A histidine near the end of a β-strand marked the binding site on the target, the indolepyruvate ferredoxin oxidoreductase beta subunit from Eubacteriales.

Target sequence: MGNLEASIVLAGVGGQGTLIAGKLLGILALKLGLDVKVSEVHGMSQRGGSVITYVKIGEEVHSPIIEDGTADYVLAFEEVEAVRWAALLKKEGVMIINNQQIKSLPVLMGQMQYPENIGEALSKSASEGTKIVEIDALDLAMEVGTSKAVNIVMMGALSNYLGVDEQLWREAIEEAFAAKPKTIPGNISAFEKGRKAGA

Starting 75-residue minibinder: MEIVEIDFPVELKPGEDVSKEVEVNGKKYTVELIYVPFFKRSIYTIIIDLDDEDIRNAYYDPKTKKLYIAVRRRR

Here is the predicted structure of the unmutated complex.
């Protein structure tokens, strides 16, 4: 039986595979013999709108709801989403940020402006003592041949903090992508690249 | 953060969805609830206006048939 208790927030925009990442974490938890609860919340625009996935793992989990200031980890797949959800991160928690700017639909339609001072906004929003890990997950995903692997690169970075054996992560990836087995080698490579980059 | 409980009595099969209008602290929202069949635990995707600053999180409990919406606390 594994020993993991974690409140994890996955924040991005539509099309970045945050639910698949949440599924991977759920599979990992079940392989450890732990309880897990997952909730996914979409904005009304399924493309280019905010998507947030909450994952709670532990011996007994009653609700996936994560209160402000209580998340152990926030994984931001897009820079503005990092700022938007930074307040969920607990004091001395870890934020892992993909250095990628994806303009929302209102920005693309000229109704809003993409923010220019992400670093300053993060320092105002994040709890004291948080660790910020920035990675170029799109670049790493493209090294394995597909932008669709950004989510697994981000999981690789997270794996440095969860204390779960790397082989169990590989088994979880194999299960998560069993319906598309040709993608498994690339996703394992993406995971390994993310793990190195987030170390 | 304030959690609002809403009675949401539905029975969904995997892959089914339902849309309802709900009221949260005097404000109306369209909520779409989707039963997602991608692993053995119940998972529900909730579609709600996340661009509304008041909405922080949501969760559906199929045992109690209650929708929980976490909102930014107001006075």
């Amino acid at each position: 039986m594994g020993n993991l208790e974690a409140s994890i927030v996955l924040a991005g925009v539509g099309g970045q595979g945050t639910l698949i990442a949440g599924k991977l974490l759920g599979i990992l938890a079940l392989k450890l013999g732990l309880d897990v609860k997952v909730s996914e919340v979409h904005g009304m625009s399924q493309r280019g709108g905010s998507v947030i996935t909450y994952v709670k793992i532990g011996e007994e989990v009653h609700s996936p709801i994560i209160e402000d200031g209580t998340a152990d980890y926030v994984l931001a797949f897009e820079e503005v989403e990092a700022v938007r959800w930074a307040a969920l991160l607990k004091k001395e928690g870890v934020m892992i940020i993909n250095n990628q700017q994806i303009k929302s639909l209102p920005v693309l339609m000229g109704q809003m402006q993409y923010p220019e001072n992400i670093g300053e906004a993060l320092s105002k929003s994040a709890s004291e003592g948080t660790k910020i890990v920035e990675i170029d997950a799109l670049d790493l995903a493209m090294e394995v041949g597909t932008s669709k692997a950004v989510n697994i690169v981000m999981m690789g970075a997270l794996s440095n903090y969860l204390g779960v054996d790397e082989q169990l992560w590989r088994e979880a990836i194999e299960e998560a992508f069993a319906a598309k087995p040709k993608t498994i080698p690339g996703n394992i490579s993406a995971f390994e690249k993310g793990r190195k980059a987030g170390a | 953060m304030e959690i609002v409980e809403i009675d949401f009595p539905v029975e969904l099969k995997p892959g089914e969805d339902v849309s309802k209008e709900v009221e949260v602290n005097g404000k109306k929202y369209t909520v779409e609830l989707i039963y997602v069949p991608f692993f053995k635990r119940s998972i529900y995707t909730i579609i709600i206006d996340l661009d509304d600053e008041d909405i922080r999180n949501a969760y559906y409990d199929p045992k109690t048939k209650k929708l929980y919406i976490a909102v930014r606390r107001r006075r």

That histidine, target H42, paired through its backbone with the binder's fourth strand. Every structure and binding outcome described here was computationally predicted, not measured. Each variant was built on and compared with the incumbent, the best design so far. Residues belong to the binder unless assigned to the target.

## Variant 1: I43R

I43R ranked lower than the starting design. Isoleucine on the fourth strand had rested against target V38, whereas arginine lay against target V36 and hydrogen-bonded to its backbone. The new bond apparently did not repay the lost hydrophobic fit.

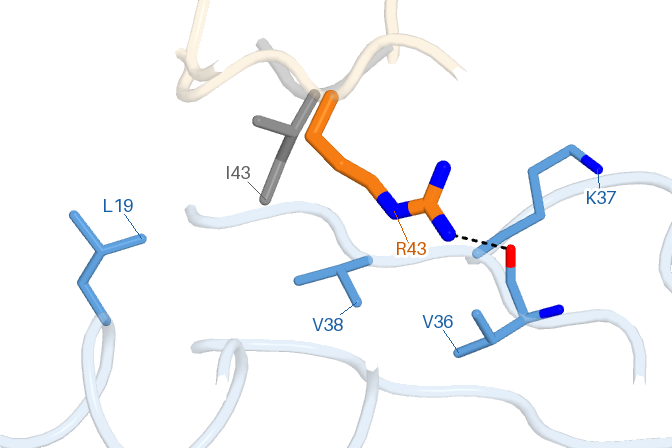
I43R near target V36 and V38, with the old side chain gray, the new one orange and target residues blue. These views use one predicted model apiece and draw its polar contacts as dashes; a bond that most other predictions lack is treated as absent in the text.

## Variant 2: I55Y

I55Y was predicted to impair binding. This loop position, previously without a steady partner, reached target V41, G43 and W85. However, L50 lost its packing against target V41, H42 and S50, suggesting competition for the same space.

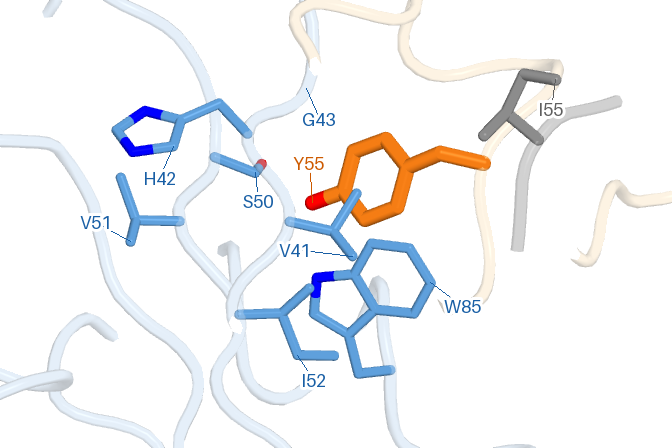
I55Y beside target V41, G43 and W85.

## Variant 3: Y44K

With Y44K, the modelled interface deteriorated. The fourth-strand tyrosine had only grazed target S39 and E40, and lysine made no lasting contact. So small a difference left the result largely unexplained.

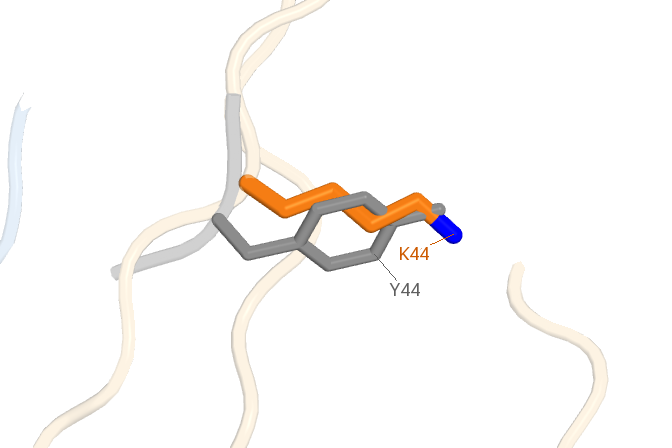
Y44K, with the old binder overlaid on the new pose and no target residue close enough to draw.

## Variant 4: Y44A+L50T

Y44A+L50T ranked higher and became the incumbent. A44 formed a backbone hydrogen bond with target E40. In the loop, T50 traded leucine's contacts, including those with target V41 and W85, for hydrogen bonding to the backbone of target M44. Longer strand pairing may have outweighed the lost packing, though neither substitution could be credited alone.

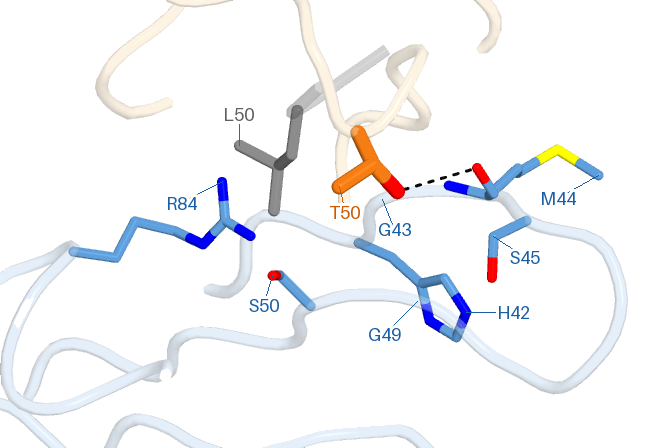
L50T near target H42, G43 and M44.

## Variant 5: I46N+Y59R

By the model, I46N+Y59R was far less likely to bind, and no reliable placement emerged. I46 had paired with the backbone of target E40 and H42, while Y59, on the fifth strand, had covered target S63, P64 and I65. Asparagine suits strands poorly and arginine brings charge to a largely nonpolar patch, so either could have been responsible.

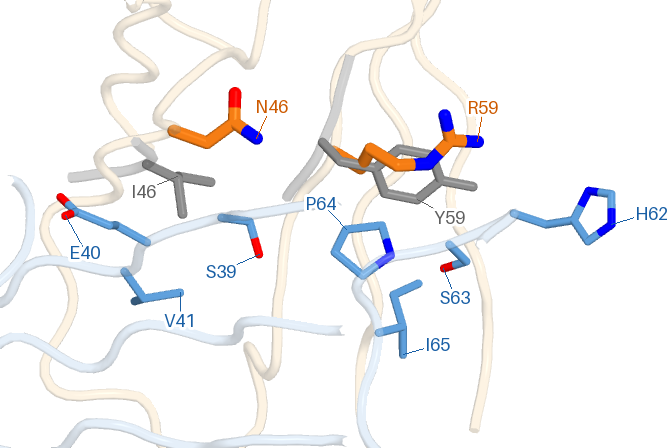
I46N+Y59R with target E40, V41, P64 and I65.

## Variant 6: A44S+R56Q

The modelled interface deteriorated sharply with A44S+R56Q. Serine lost the backbone bond to target E40. On the fifth strand, glutamine kept the bond to target Y54 but reduced the salt bridge with target D68 to a neutral hydrogen bond. Both losses plausibly mattered.

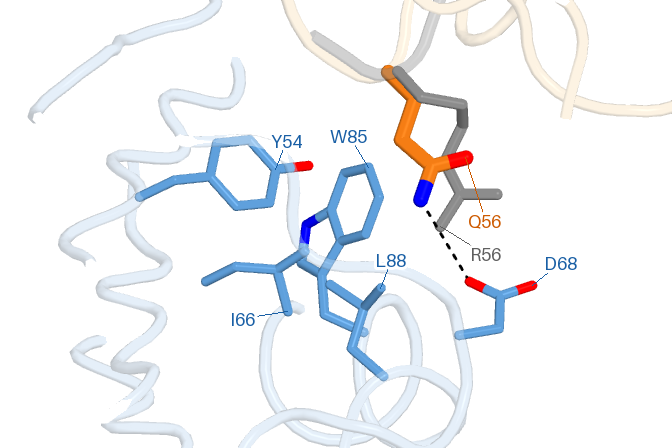
R56Q beside target Y54 and D68.

## Variant 7: V36A+N57T

V36A+N57T ranked far lower. Alanine on the third strand no longer reached target K23. Threonine on the fifth preserved asparagine's contacts with target S39, Y54 and I65, but not its bond to the backbone of target P64. I43 and A44 also lost contacts, hinting at a wider loosening.

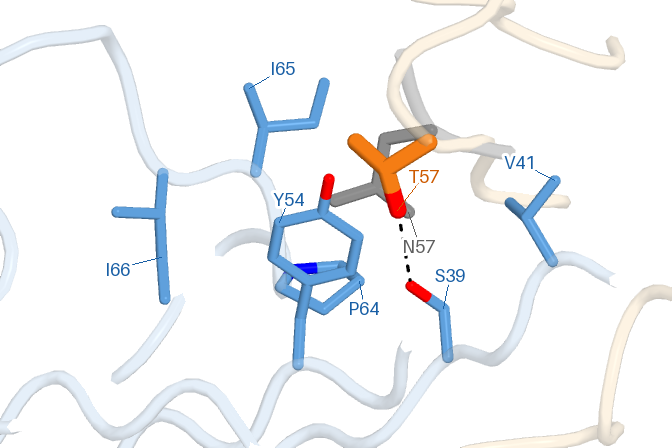
N57T among target S39, Y54, P64 and I65.

## Variant 8: S42P+R56Q

S42P+R56Q was predicted to impair binding severely. Position 42 had no steady partner before or after, but proline may have distorted the fourth strand. Q56 bonded to the backbone of target I66 and again gave up the salt bridge with target D68, which R72 picked up without rescuing the design.

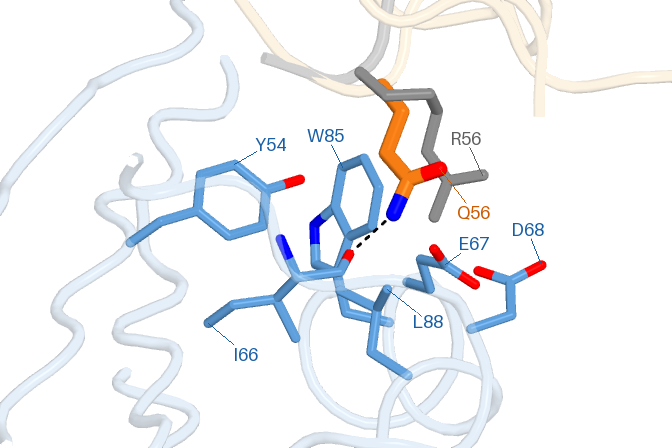
R56Q near target Y54, I66 and D68.

## Variant 9: I3Y+F38W

I3Y+F38W ranked below the incumbent. Tyrosine on the first strand settled against target I65, which isoleucine had merely brushed. Tryptophan in the loop met target K23 and I27, just as phenylalanine had. These contacts did not explain the decline.

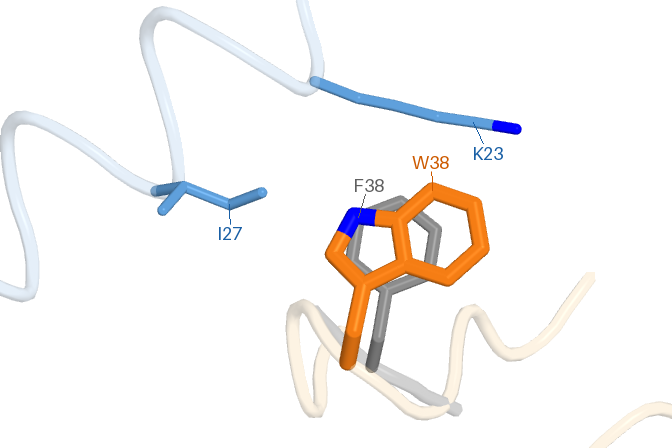
F38W beside target K23 and I27.

## Variant 10: F39M

The modelled interface improved with F39M, which was carried forward alongside Y44A+L50T. In this loop, methionine retained phenylalanine's contacts with target G26, L30 and V38, and exchanged target V36 for target K23. A flexible hydrophobic chain probably fitted between the target's helix and strand better than a rigid ring.

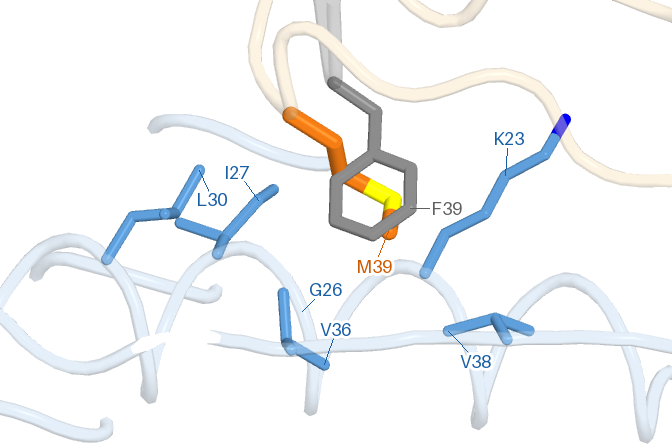
F39M among target K23, G26, L30 and V38.

## Variant 11: A70M

A70M made binding much less likely in the model. Both residues touched target I65 from the sixth strand, but with the larger one, M1 lost its hold on target I65 and E67. T50 also lost backbone pairing with target M44. Crowding may have nudged the binder out of place.

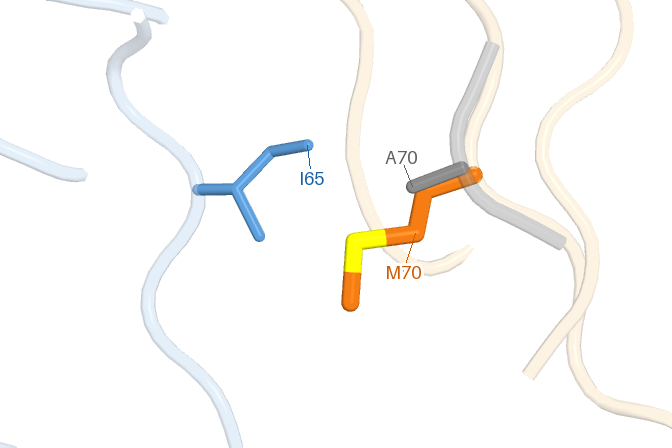
A70M next to target I65.

## Variant 12: A58P

A58P ranked far below the incumbent. Alanine on the fifth strand had skimmed target S39, while proline pressed against target S39 and E40. Yet hydrogen bonds from R41 to target V36 and from T50 to target M44 were lost, suggesting that the ring disturbed the neighbouring strand's alignment.

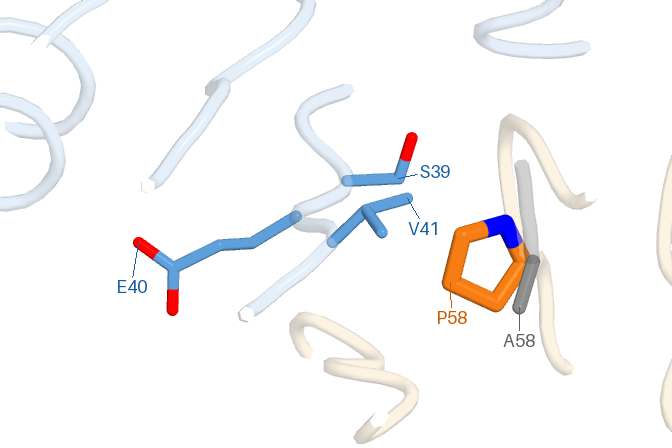
A58P beside target S39, E40 and V41.

## Variant 13: M1G+R41Y

Predicted binding suffered with M1G+R41Y. Glycine surrendered most of the terminal methionine's contact with target I65 and E67. On the fourth strand, tyrosine lay against target K37 and V38, removing a like-charge approach to the former but also the salt bridge with target D35. The losses apparently outweighed that relief.

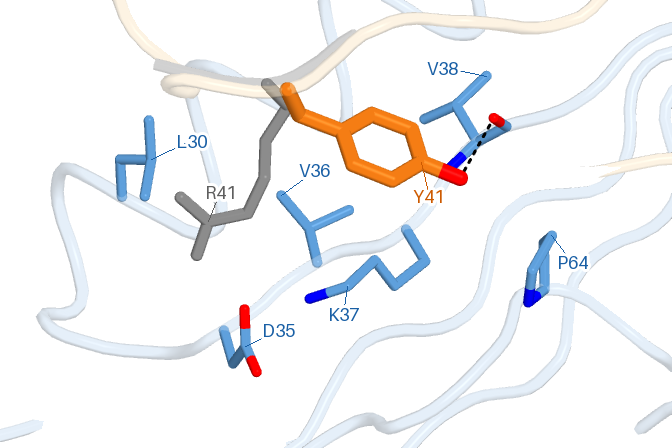
R41Y near target D35, K37 and V38.

## Variant 14: I46S+A70S

With I46S+A70S, the modelled interface deteriorated greatly. S70 still touched target I65, but S46 lost both the packing against target V41 and the backbone bonds to target E40 and H42. Position 46 was thus the likelier cause, perhaps because a β-branched side chain helps hold a strand extended.

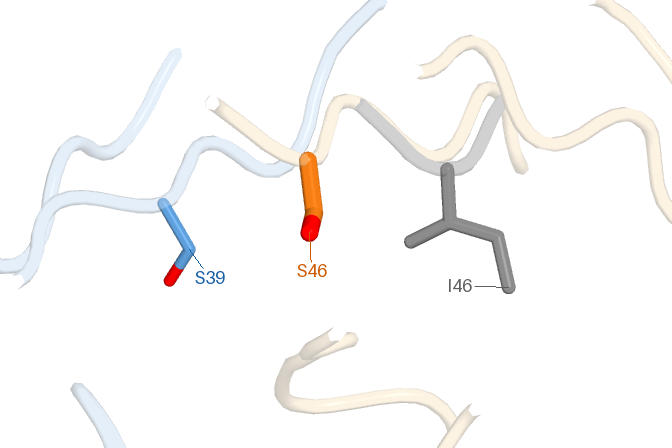
I46S near target S39, with the old binder overlaid on the new pose.

## Variant 15: T45A+T50L

T45A+T50L ranked much lower. Alanine on the fourth strand lacked threonine's hydrogen bond to target E40. The restored leucine regained packing around target V41 and W85 but forfeited the bonds to target M44. Hydrogen bonding along this edge seemed more valuable than hydrophobic bulk.

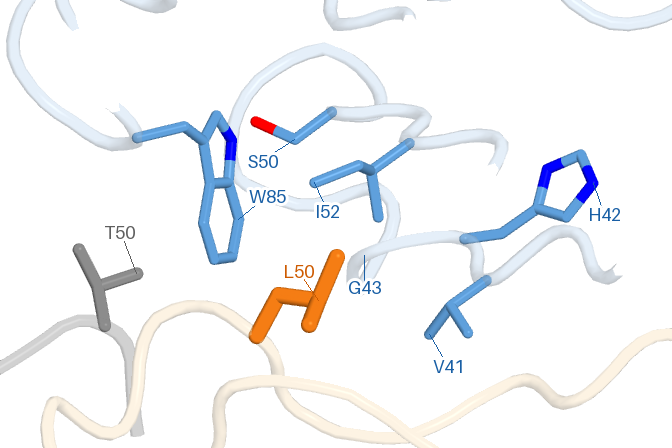
T50L near target V41, H42 and W85, with the old binder overlaid on the new pose.

## Variant 16: T50L+N57E

The model rated T50L+N57E far less likely to bind and could not place it with confidence. T50 had bonded to target M44, and N57 to target S39 and P64. Glutamate cannot donate hydrogen bonds as asparagine does, which may have compounded the loss of threonine.

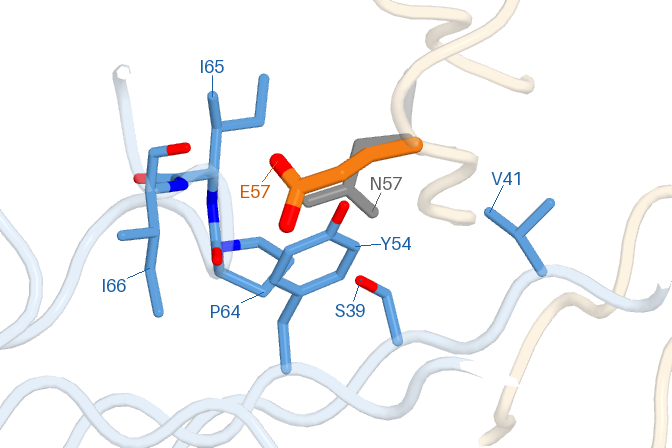
N57E among target S39, Y54, P64 and I65.

## Variant 17: R41L+R56Y

R41L+R56Y was predicted to impair binding heavily. Leucine leaned on target V38, and tyrosine spread across target I65, I66 and E67, but the salt bridges to target D35 and D68 disappeared. Packing seemed a poor replacement for charge pairing at these acidic spots.

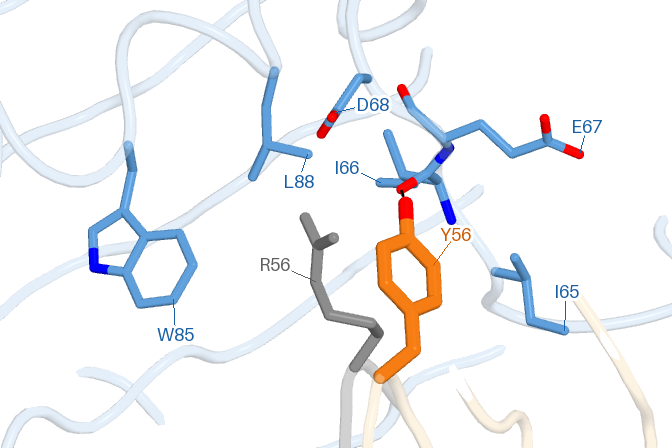
R56Y beside target I65, I66, E67 and D68.

## Variant 18: M39N

M39N ranked far lower. Where methionine had nestled among target K23, G26, L30 and V38, asparagine only grazed target L30, and the binder shifted. A short polar side chain probably could not fill this largely hydrophobic space.

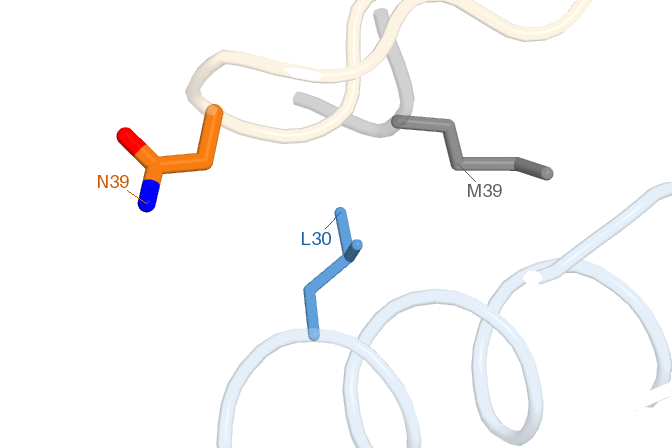
M39N near target L30, with the old binder overlaid on the new pose.

## The best design and what the target favored

The best design carried F39M+Y44A+L50T. It ranked far higher than the start, and its interface was predicted with confidence.

Final sequence: MEIVEIDFPVELKPGEDVSKEVEVNGKKYTVELIYVPFMKRSIATIIIDTDDEDIRNAYYDPKTKKLYIAVRRRR

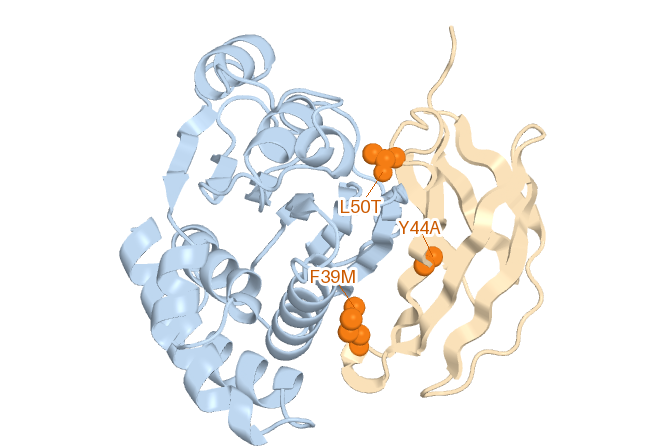
The final complex, with the target pale blue, the binder pale orange and the side chains from F39M+Y44A+L50T as orange spheres.

The predictions favored a binder strand paired along target E40 to M44 through the backbones of A44, I46, I48 and T50. Alanine at 44 and threonine at 50 helped as a pair, with β-branched T45 and I46 retained between them. Against the target's helix, the model preferred hydrophobic F38 and I43 and a flexible methionine at 39, the only gain isolated by a single substitution.

Evidence from paired substitutions also favored arginines at 41 and 56 opposite target D35 and D68, a hydrogen-bonding asparagine at 57, and an aromatic Y59 over target P64 and I65. The predictions argued against prolines in the interface strands, polar or charged replacements at 39, 43 and 46, and extra bulk at 55 or 70. New packing generally failed to compensate for lost backbone hydrogen bonds or salt bridges.